# Side-chain replacements in a nanobody directed at a nucleotidyltransferase domain

A surface that mixes exposed hydrocarbon with charges of both signs poses a chemical problem: a binder must cover the nonpolar groups while compensating the polar ones for the water they lose. The site considered here, on a nucleotidyltransferase domain-containing protein from Bacillota, is such a surface. It comprises a helical face bearing aromatic, aliphatic and charged side chains, together with neighbouring strands and acidic loops. The binder is a nanobody of 122 residues. All structures and binding outcomes are computed, and none has been tested by experiment.

Target sequence, possibly one domain of the protein: MEIINSYFYTLKKRAVPIEKVILFGSQARGTAEKDSDIDVLVVVKKLDKKIRTIIIDEAFNLSLQHNVEIIAVPCDIEEFNSPLFQADSFFRNVFDDGVIIS

Starting nanobody: QVQLQESGGGSVQAGGSLTLSCAASGYDFSVYPFGWFRQAPGKENEGVAAINYNGRRTTYADSVKGRFTISRDNAKDTVYLRMNSLKPEDTAIYYCASGIVGLLSKRGYAYWGQGTQVTVSS

Folding the sequences together gives this model.
């Protein structure tokens, strides 16, 4: 949880327009093993190339610093609210198991 | 539509050198990290090297530090692995990978190449 808060704070400092950050996967289900990846969906007001780069590169940087992999998935708020997103089996786990951090 | 294609594999004697290339297409290479992975017969897939979107940050598995160098050329949409002082234990199929967030964990990559064989004879 401390690493995820650091990631969130870093993104806010870089002016990423975060709507919500959602933890999912084994960390959200409480089934995470030692050294399990941290899966987060980063929902933003407007997703462009610059914002996508910041989200991805800061996850890379913090993962390197903490020797744990932060898997950050950028997502536009309109995409997040869309029926197509909610029907996607990959993202269904976010809706079933996700824990909102922000 | 994203395609990653490795090349440059082959056979070499111990102590030799090879450079692997990974050409990316259908993908905005400039925003994503890349990683190289390898799988030797009877072994688990392991991360070898990773490089961030602009090439300024790299990491390596301990077994290859000082011998392998990852680099990228965003103008050519290509990532490289220069392998020096090769050992028989480096024998493996080498894969490049990209997308999402990339370090040495295979879960950090959405897109994978088909692999290229590297064989190092003693």
């Amino acid at each position: 949880m401390e690493i995820i808060n650091s990631y969130f704070y870093t993104l806010k400092k870089r002016a990423v327009p975060i709507e919500k950050v959602i933890l999912f996967g084994s960390q959200a289900r409480g089934t995470a093993e030692k050294d399990s990846d941290i899966d987060v969906l980063v929902v933003v007001k407007k997703l462009d190339k610059k914002i996508r780069t910041i989200i991805i590169d800061e996850a890379f940087n913090l993962s390197l610093q903490h020797n744990v992999e932060i898997i950050a998935v950028p997502c536009d708020i309109e995409e997040f609210n869309s029926p197509l997103f909610q029907a996607d089996s990959f993202f269904r786990n976010v809706f079933d198991d996700g824990v909102i951090i922000s | 539509q994203v395609q990653l294609q490795e090349s440059g594999g082959g056979s070499v004697q111990a102590g030799g050198s090879l450079t692997l290339s990974c050409a990316a297409s259908g993908y905005d290479f400039s925003v994503y990290p890349f990683g190289w992975f390898r799988q030797a017969p009877g072994k688990e897939n392991e991360g070898v090297a990773a490089i961030n979107y602009n090439g300024r940050r790299t990491t390596y598995a301990d077994s290859v530090k000082g011998r392998f160098t990852i680099s990228r050329d965003n103008a050519k949409d290509t990532v490289y692995l220069r392998m020096n002082s090769l050992k028989p234990e480096d024998t493996a199929i080498y894969y490049c990978a990209s997308g999402i967030v990339g370090l040495l964990s295979k879960r950090g990559y959405a897109y994978w190449g088909q692999g290229t064989q590297v064989t190092v004879s003693s």

Residues are numbered sequentially along each chain, without an antibody numbering scheme. In the starting model, the binder's CDR1 loop lies over target Lys49, Arg52 and Ile56, CDR2 follows the helical face from Thr53 to Leu64, and CDR3 reaches from that face to Glu69, Ile71, Asp37 and Asp39. A script chooses the replacements, and each design is compared with the parent sequence, meaning the best one so far.

Design 1. A50R/N52T/L103V is predicted to bind far more weakly than the parent sequence. All three original binder residues touch target Phe60; Asn52 also hydrogen-bonds to target Asp57, and Leu103 reaches target Ser63, Leu64 and Glu69. The variant cannot be placed reliably, so its contacts are unknown. Disturbing the enclosure of the Phe60 ring is a plausible cause, though no single replacement can be blamed.

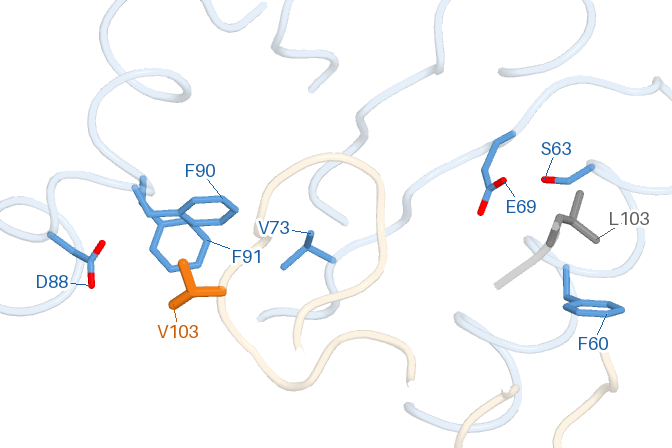
L103V, overlaid on the parent's pose, near target Phe60, Ser63 and Glu69, with the old side chain gray, the new one orange and target residues blue. In every panel, a dashed line is a polar contact in that particular model; a bond that most other predictions lack is treated as absent in the text.

Design 2. A50M/N52W/R107H also scores far below the parent sequence and yields no dependable complex. It enlarges two binder side chains beside target Phe60 and removes binder Arg107, which forms salt bridges with target Asp37 and Asp39. Histidine is shorter and mostly neutral, so crowding and lost charge pairing may both contribute.

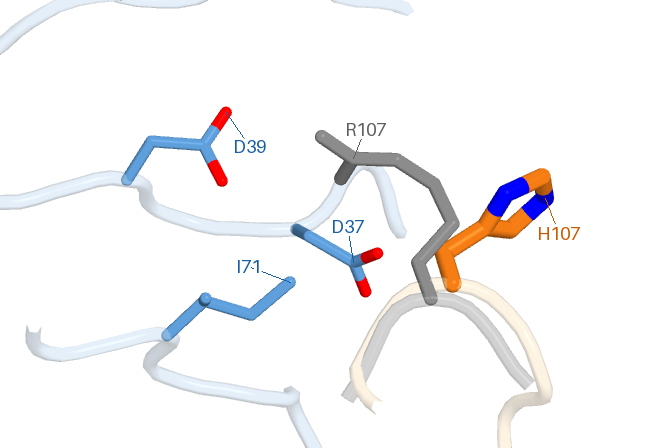
R107H, overlaid on the parent's pose, with target Asp37, Asp39 and Ile71.

Design 3. A50F alone brings a large fall in predicted binding, and the model no longer settles on an arrangement. The methyl group of binder Ala50 rests against target Phe60. A second ring might seem a natural partner, but the likely inference is that there is no room for one, which also fits the designs carrying arginine or methionine here.

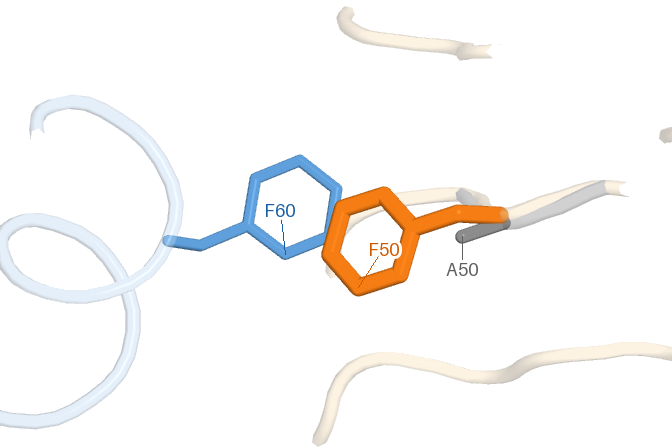
A50F, overlaid on the parent's pose, with target Phe60.

Design 4. With D28P, the nanobody scores far below the parent sequence. Asp28, in CDR1, forms a salt bridge with target Lys49. Proline removes the charge and restricts the backbone, and without a trustworthy model of the variant these effects cannot be separated.

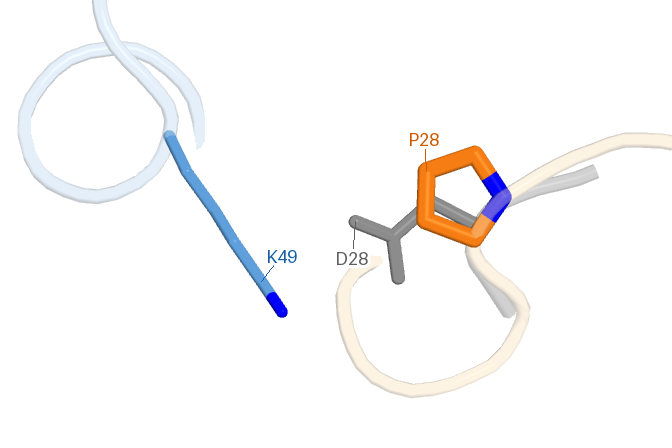
D28P, overlaid on the parent's pose, with target Lys49.

Design 5. I100Y/L103V/R107Y is predicted to bind much more weakly, and its placement is uncertain. In the parent's CDR3, Ile100 only grazes target Ile56, Ile71 and Ala72, Leu103 covers Phe60 and Leu64, and Arg107 pairs with Asp37 and Asp39. Added bulk at the first position, shorter reach at the second or lost charge at the third could each be responsible.

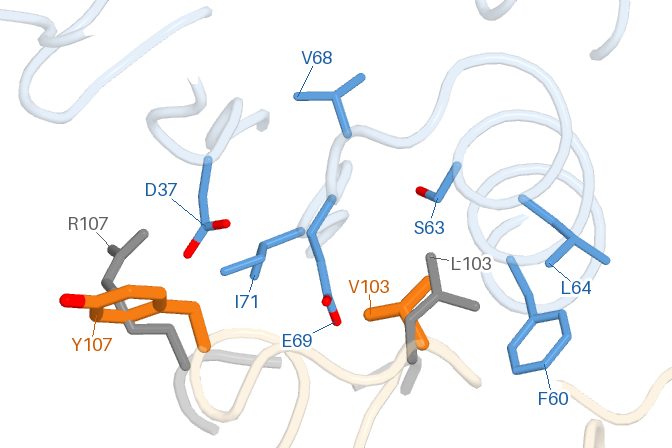
R107Y and L103V, overlaid on the parent's pose, with target Asp37, Phe60, Leu64, Glu69 and Ile71.

Design 6. D28I falls far below the parent sequence, again without a reliable complex. Isoleucine lacks proline's backbone constraint, but it too cannot pair with target Lys49. The shared result suggests that the binder benefits from a carboxylate near this lysine.

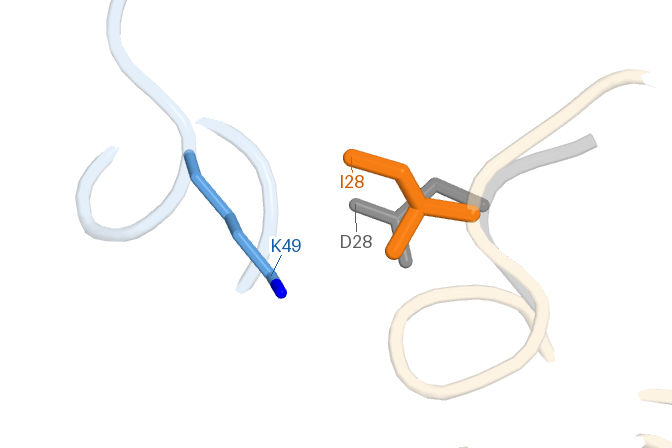
D28I, overlaid on the parent's pose, with target Lys49.

Design 7. For I51D/Y53F/G102N, predicted binding is far weaker and no credible placement emerges. Binder Tyr53 lies against target Thr53 and Asp57, whereas Ile51 only brushes target Phe60, and Gly102 only brushes Phe60 and Glu69. These contacts explain little. A charge at a normally inward-facing position, or the loss of a flexible glycine, might distort the binder's loops.

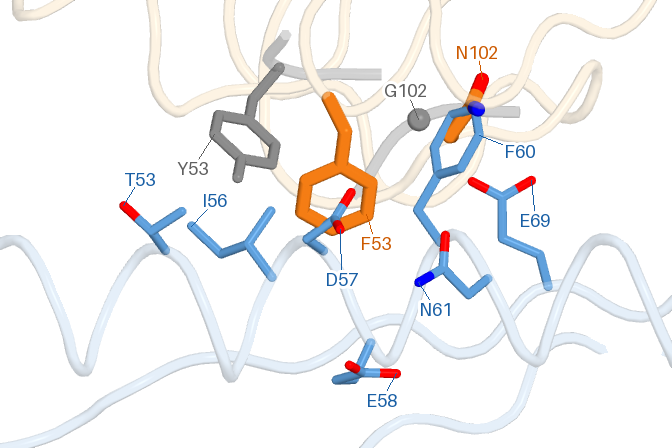
Y53F and G102N, overlaid on the parent's pose, with target Thr53, Asp57, Phe60 and Glu69.

Design 8. Y32E/V101E/L103I scores below the parent sequence. Binder Tyr32 and Val101 originally cover target Ile56, with Val101 also touching Ala59. Now Glu32 forms a salt bridge with target Arg52, which Glu101 scarcely reaches. Binder Ile103 leaves the Phe60 region for target Val73, Phe85 and Phe90, and binder Arg107 loses target Ile71. The nanobody appears to have shifted, and the new ion pair apparently does not repay the loss of the original nonpolar fit.

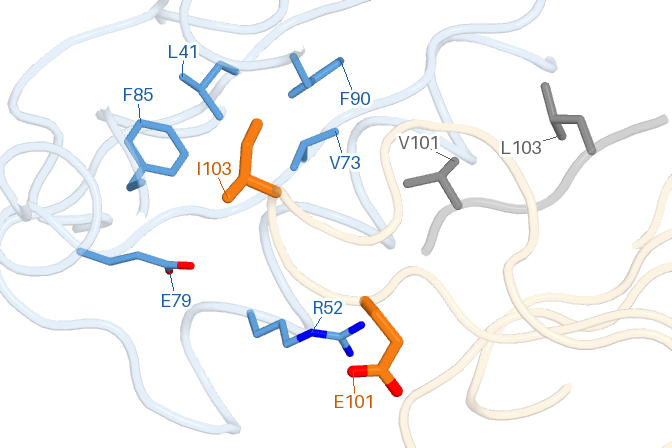
L103I and V101E, with the old binder overlaid on the new pose, near target Arg52, Val73, Phe85 and Phe90.

Design 9. S105E is predicted to bind far more weakly, with no well-defined complex. Binder Ser105 touches target Glu69 and forms a backbone hydrogen bond with it, and target Asp37 is nearby. A further carboxylate in this acidic region is probably repelled.

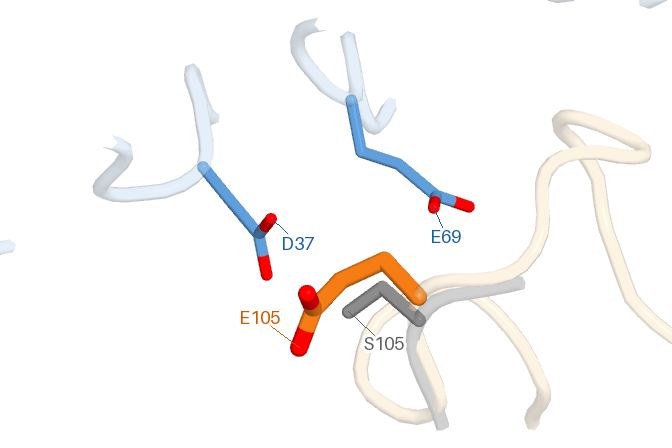
S105E, overlaid on the parent's pose, with target Asp37 and Glu69.

Design 10. Y53F scores level with the parent sequence and is not retained. The ring still lies against target Thr53 and Asp57, although binder Arg107 loses its contact with target Ile71. The hydroxyl thus seems dispensable, which points to the other replacements as the likelier trouble in design 7.

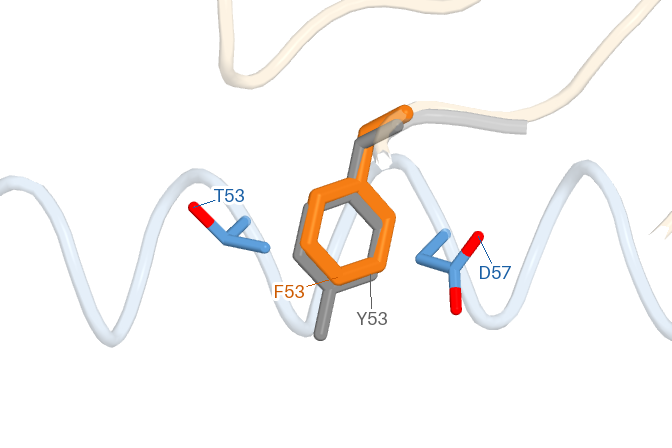
Y53F with target Thr53 and Asp57.

Design 11. V101S is predicted to bind more tightly and becomes the parent sequence. Binder Val101 makes nonpolar contact with target Ile56 and Ala59, whereas Ser101 hydrogen-bonds to the backbone of target Ile70 and Ala72. Even a strand of hydrophobic residues has polar main-chain groups, and a small hydroxyl seems to suit them better than valine's methyl groups do.

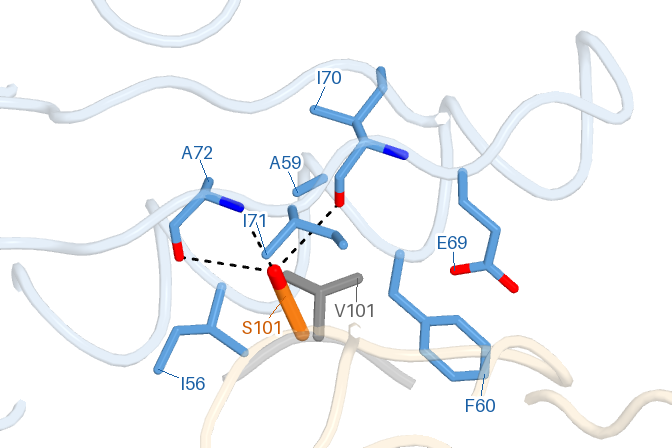
V101S with target Ile56, Ala59, Ile70 and Ala72.

Design 12. V31I/S101Y/G102H scores far below the new parent sequence and cannot be positioned with confidence. Binder Val31 sits against target Lys49, Arg52 and Thr53, Ser101 bonds to the strand backbone, and Gly102 lies just within reach of target Phe60 and Glu69. Every replacement adds volume, so crowding is a reasonable guess, but its location is unresolved.

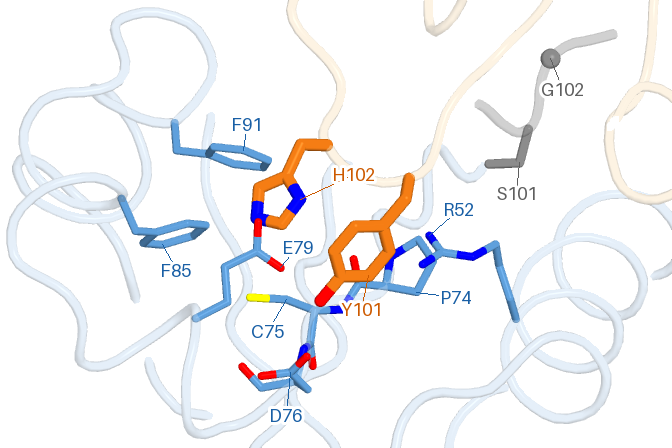
S101Y and G102H, overlaid on the parent's pose, with target Arg52, Pro74, Glu79 and Phe85.

Design 13. V31I/L103F/R107N produces a large drop in predicted binding and no reliable model. Besides enlarging binder Val31, it puts a rigid ring where Leu103 fits among target Phe60, Ser63, Leu64 and Glu69. It also substitutes a short neutral amide for the arginine that pairs with target Asp37 and Asp39. Any of these could account for the drop.

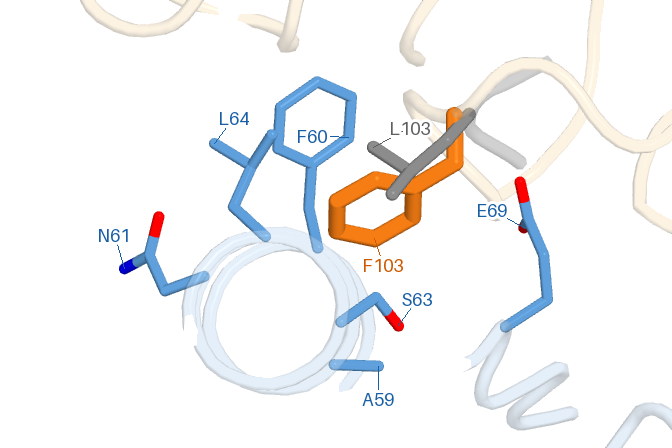
L103F, overlaid on the parent's pose, with target Phe60, Ser63, Leu64 and Glu69.

Design 14. N52S/S101I/L104I is predicted to bind much more weakly, leaving its contacts undetermined. In the parent sequence, Asn52 meets target Asp57 and Phe60, and Leu104 forms a backbone hydrogen bond with target Glu69. Isoleucine cannot reproduce the hydroxyl bonds of binder Ser101, a probable cost given design 11, although the other replacements may add to it.

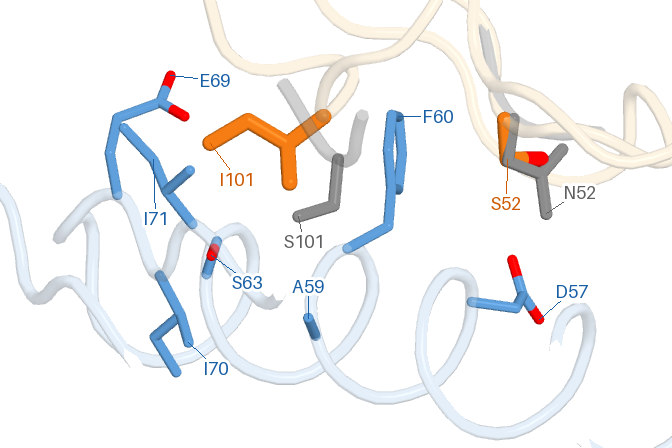
S101I and N52S, overlaid on the parent's pose, with target Asp57, Phe60, Glu69 and Ile70.

Design 15. S30D/Y53H/S105R scores above the parent sequence and replaces it. At binder position 30, a hydrogen bond to target Lys49 becomes a salt bridge, while Asp28 gives up its own salt bridge but stays in contact with that lysine. Binder His53 keeps the contacts with target Thr53 and Asp57. Where Ser105 hydrogen-bonds to target Asp37 in the parent, Arg105 forms a salt bridge, also reaching the backbone of Asp35 and preserving the Glu69 contacts. Elsewhere, binder Ile100 gains target Val73, and Ser101 loses its bond to target Ala72. Better charge complementarity is the likely benefit, consistent with design 9, but no replacement is isolated.

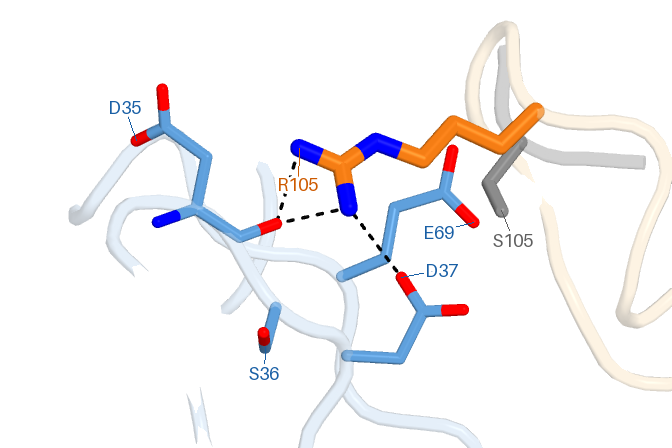
S105R with target Asp35, Ser36, Asp37 and Glu69.

Design 16. With I100L/L104I/G108A, the design drops far below the parent sequence. Binder residue 100 moves from target Ile56 and Val73 to Ile71. Residue 104 exchanges its backbone bond to target Glu69 for contact with Phe90 and Phe91, and Ala108 presses against Glu69 and Ile71, where glycine only skims Ile71. Binder Leu103 loses target Phe60, and Arg105 no longer lies closely against Glu69. These chemically mild changes seem together to pull CDR3 out of register.

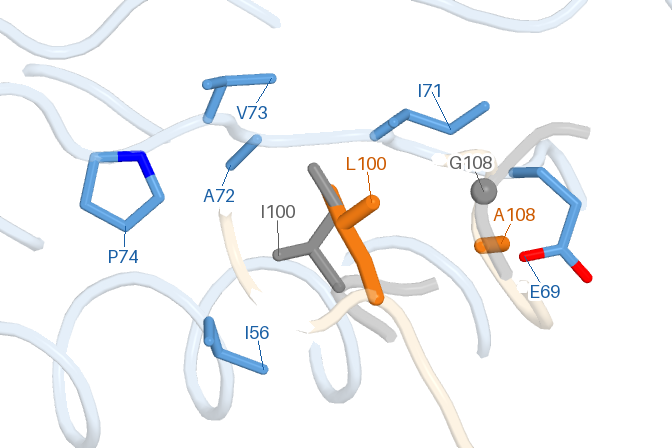
I100L and G108A with target Ile56, Glu69, Ile71 and Val73.

Design 17. Tighter binding is predicted for H53R/N54D/I100G, which becomes the parent sequence. Binder Arg53 touches target Thr53 and Asp57 as histidine does, and position 54 has no persistent target contact before or after. Gly100 gives up target Val73 and most of the contact with Ile56. Binder Ser101, however, now touches Ile56 and regains the Ala72 backbone, and Arg105 lies closer against target Asp37, while Asn52 loses its hydrogen bond to target Asp57. Glycine may let CDR3 settle against the strand, though the gain belongs to the combination.

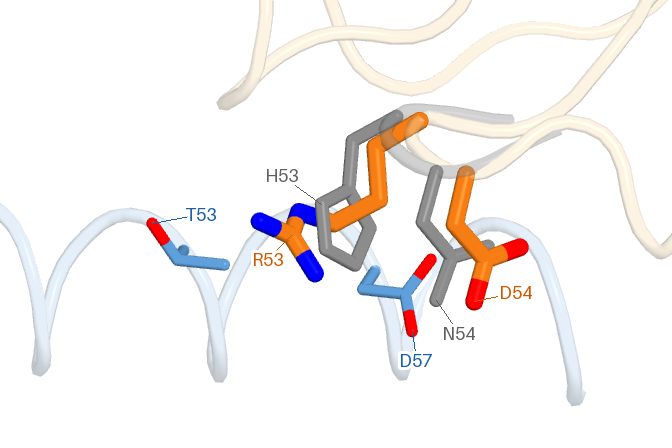
H53R and N54D with target Thr53 and Asp57.

Design 18. G100W/S101E/R105Y scores far below the parent sequence. Binder Trp100 gains nonpolar contact with target Ile71, Val73 and Phe90. Binder Glu101 keeps a bond to the target Ile70 backbone and adds one to Ser63, but loses Ala72 and brings its charge close to Glu69. Binder Tyr105 still touches target Asp37 and Glu69, without the salt bridge or hydrogen bonds of arginine. The electrostatic losses probably outweigh the added contact.

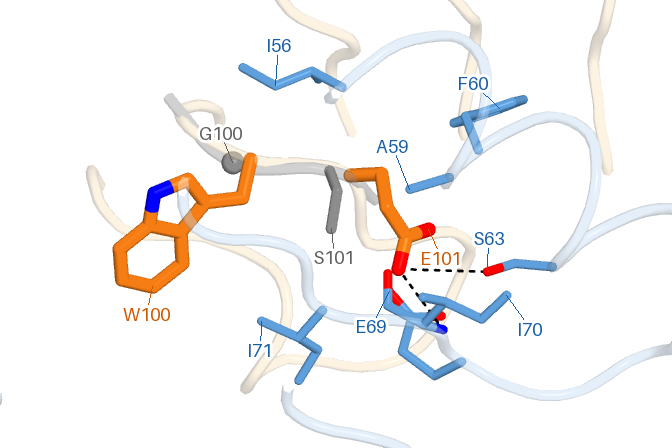
S101E and G100W with target Ile56, Phe60, Ser63, Glu69, Ile70 and Ile71.

The best sequence overall is design 17, which carries S30D/Y53R/N54D/I100G/V101S/S105R relative to the start. It is predicted to bind far more tightly than the starting nanobody, and its interface is modelled with confidence.

Final nanobody: QVQLQESGGGSVQAGGSLTLSCAASGYDFDVYPFGWFRQAPGKENEGVAAINRDGRRTTYADSVKGRFTISRDNAKDTVYLRMNSLKPEDTAIYYCASGGSGLLRKRGYAYWGQGTQVTVSS

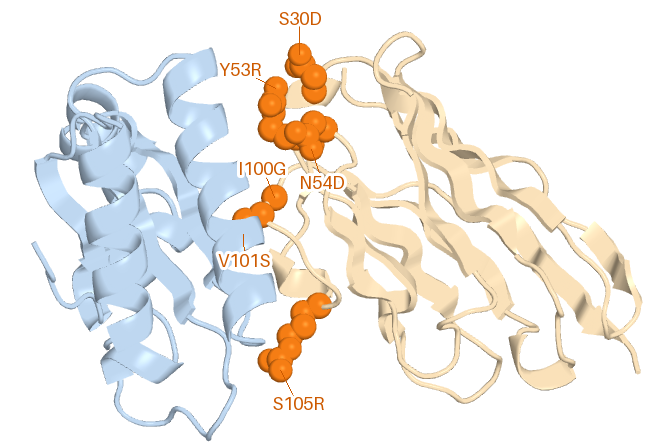
The final complex, with the target pale blue, the binder pale orange and the side chains that differ from the start as orange spheres.

For this target, the predictions favor a close-fitting nonpolar centre with matched charges at either end. Target Phe60 and Leu64 are covered by binder Pro33, Ala50, Asn52, Thr59 and Leu103, and target Ile56 by Tyr32 and Ser101. Position 50 should stay small, and leucine is best kept at 103, although it is only ever replaced in combination. At one end, target Lys49 calls for a carboxylate, offered by binder Asp28 and Asp30. At the other, target Asp37 and Asp39 suit the binder's arginines at 105 and 107.

Between these regions, the models favor a small hydroxyl at binder position 101 for the backbone of target Ile70 and Ala72, and a CDR3 path that preserves backbone hydrogen bonds to target Glu69. Binder position 53 accepts aromatic and basic side chains, and position 100 needs no side chain at all. The features to avoid are bulk at binder position 50, acidic groups near target Asp37 and Glu69, nonpolar replacements for binder Asp28, and new hydrophobic contacts that draw CDR3 away from target Phe60.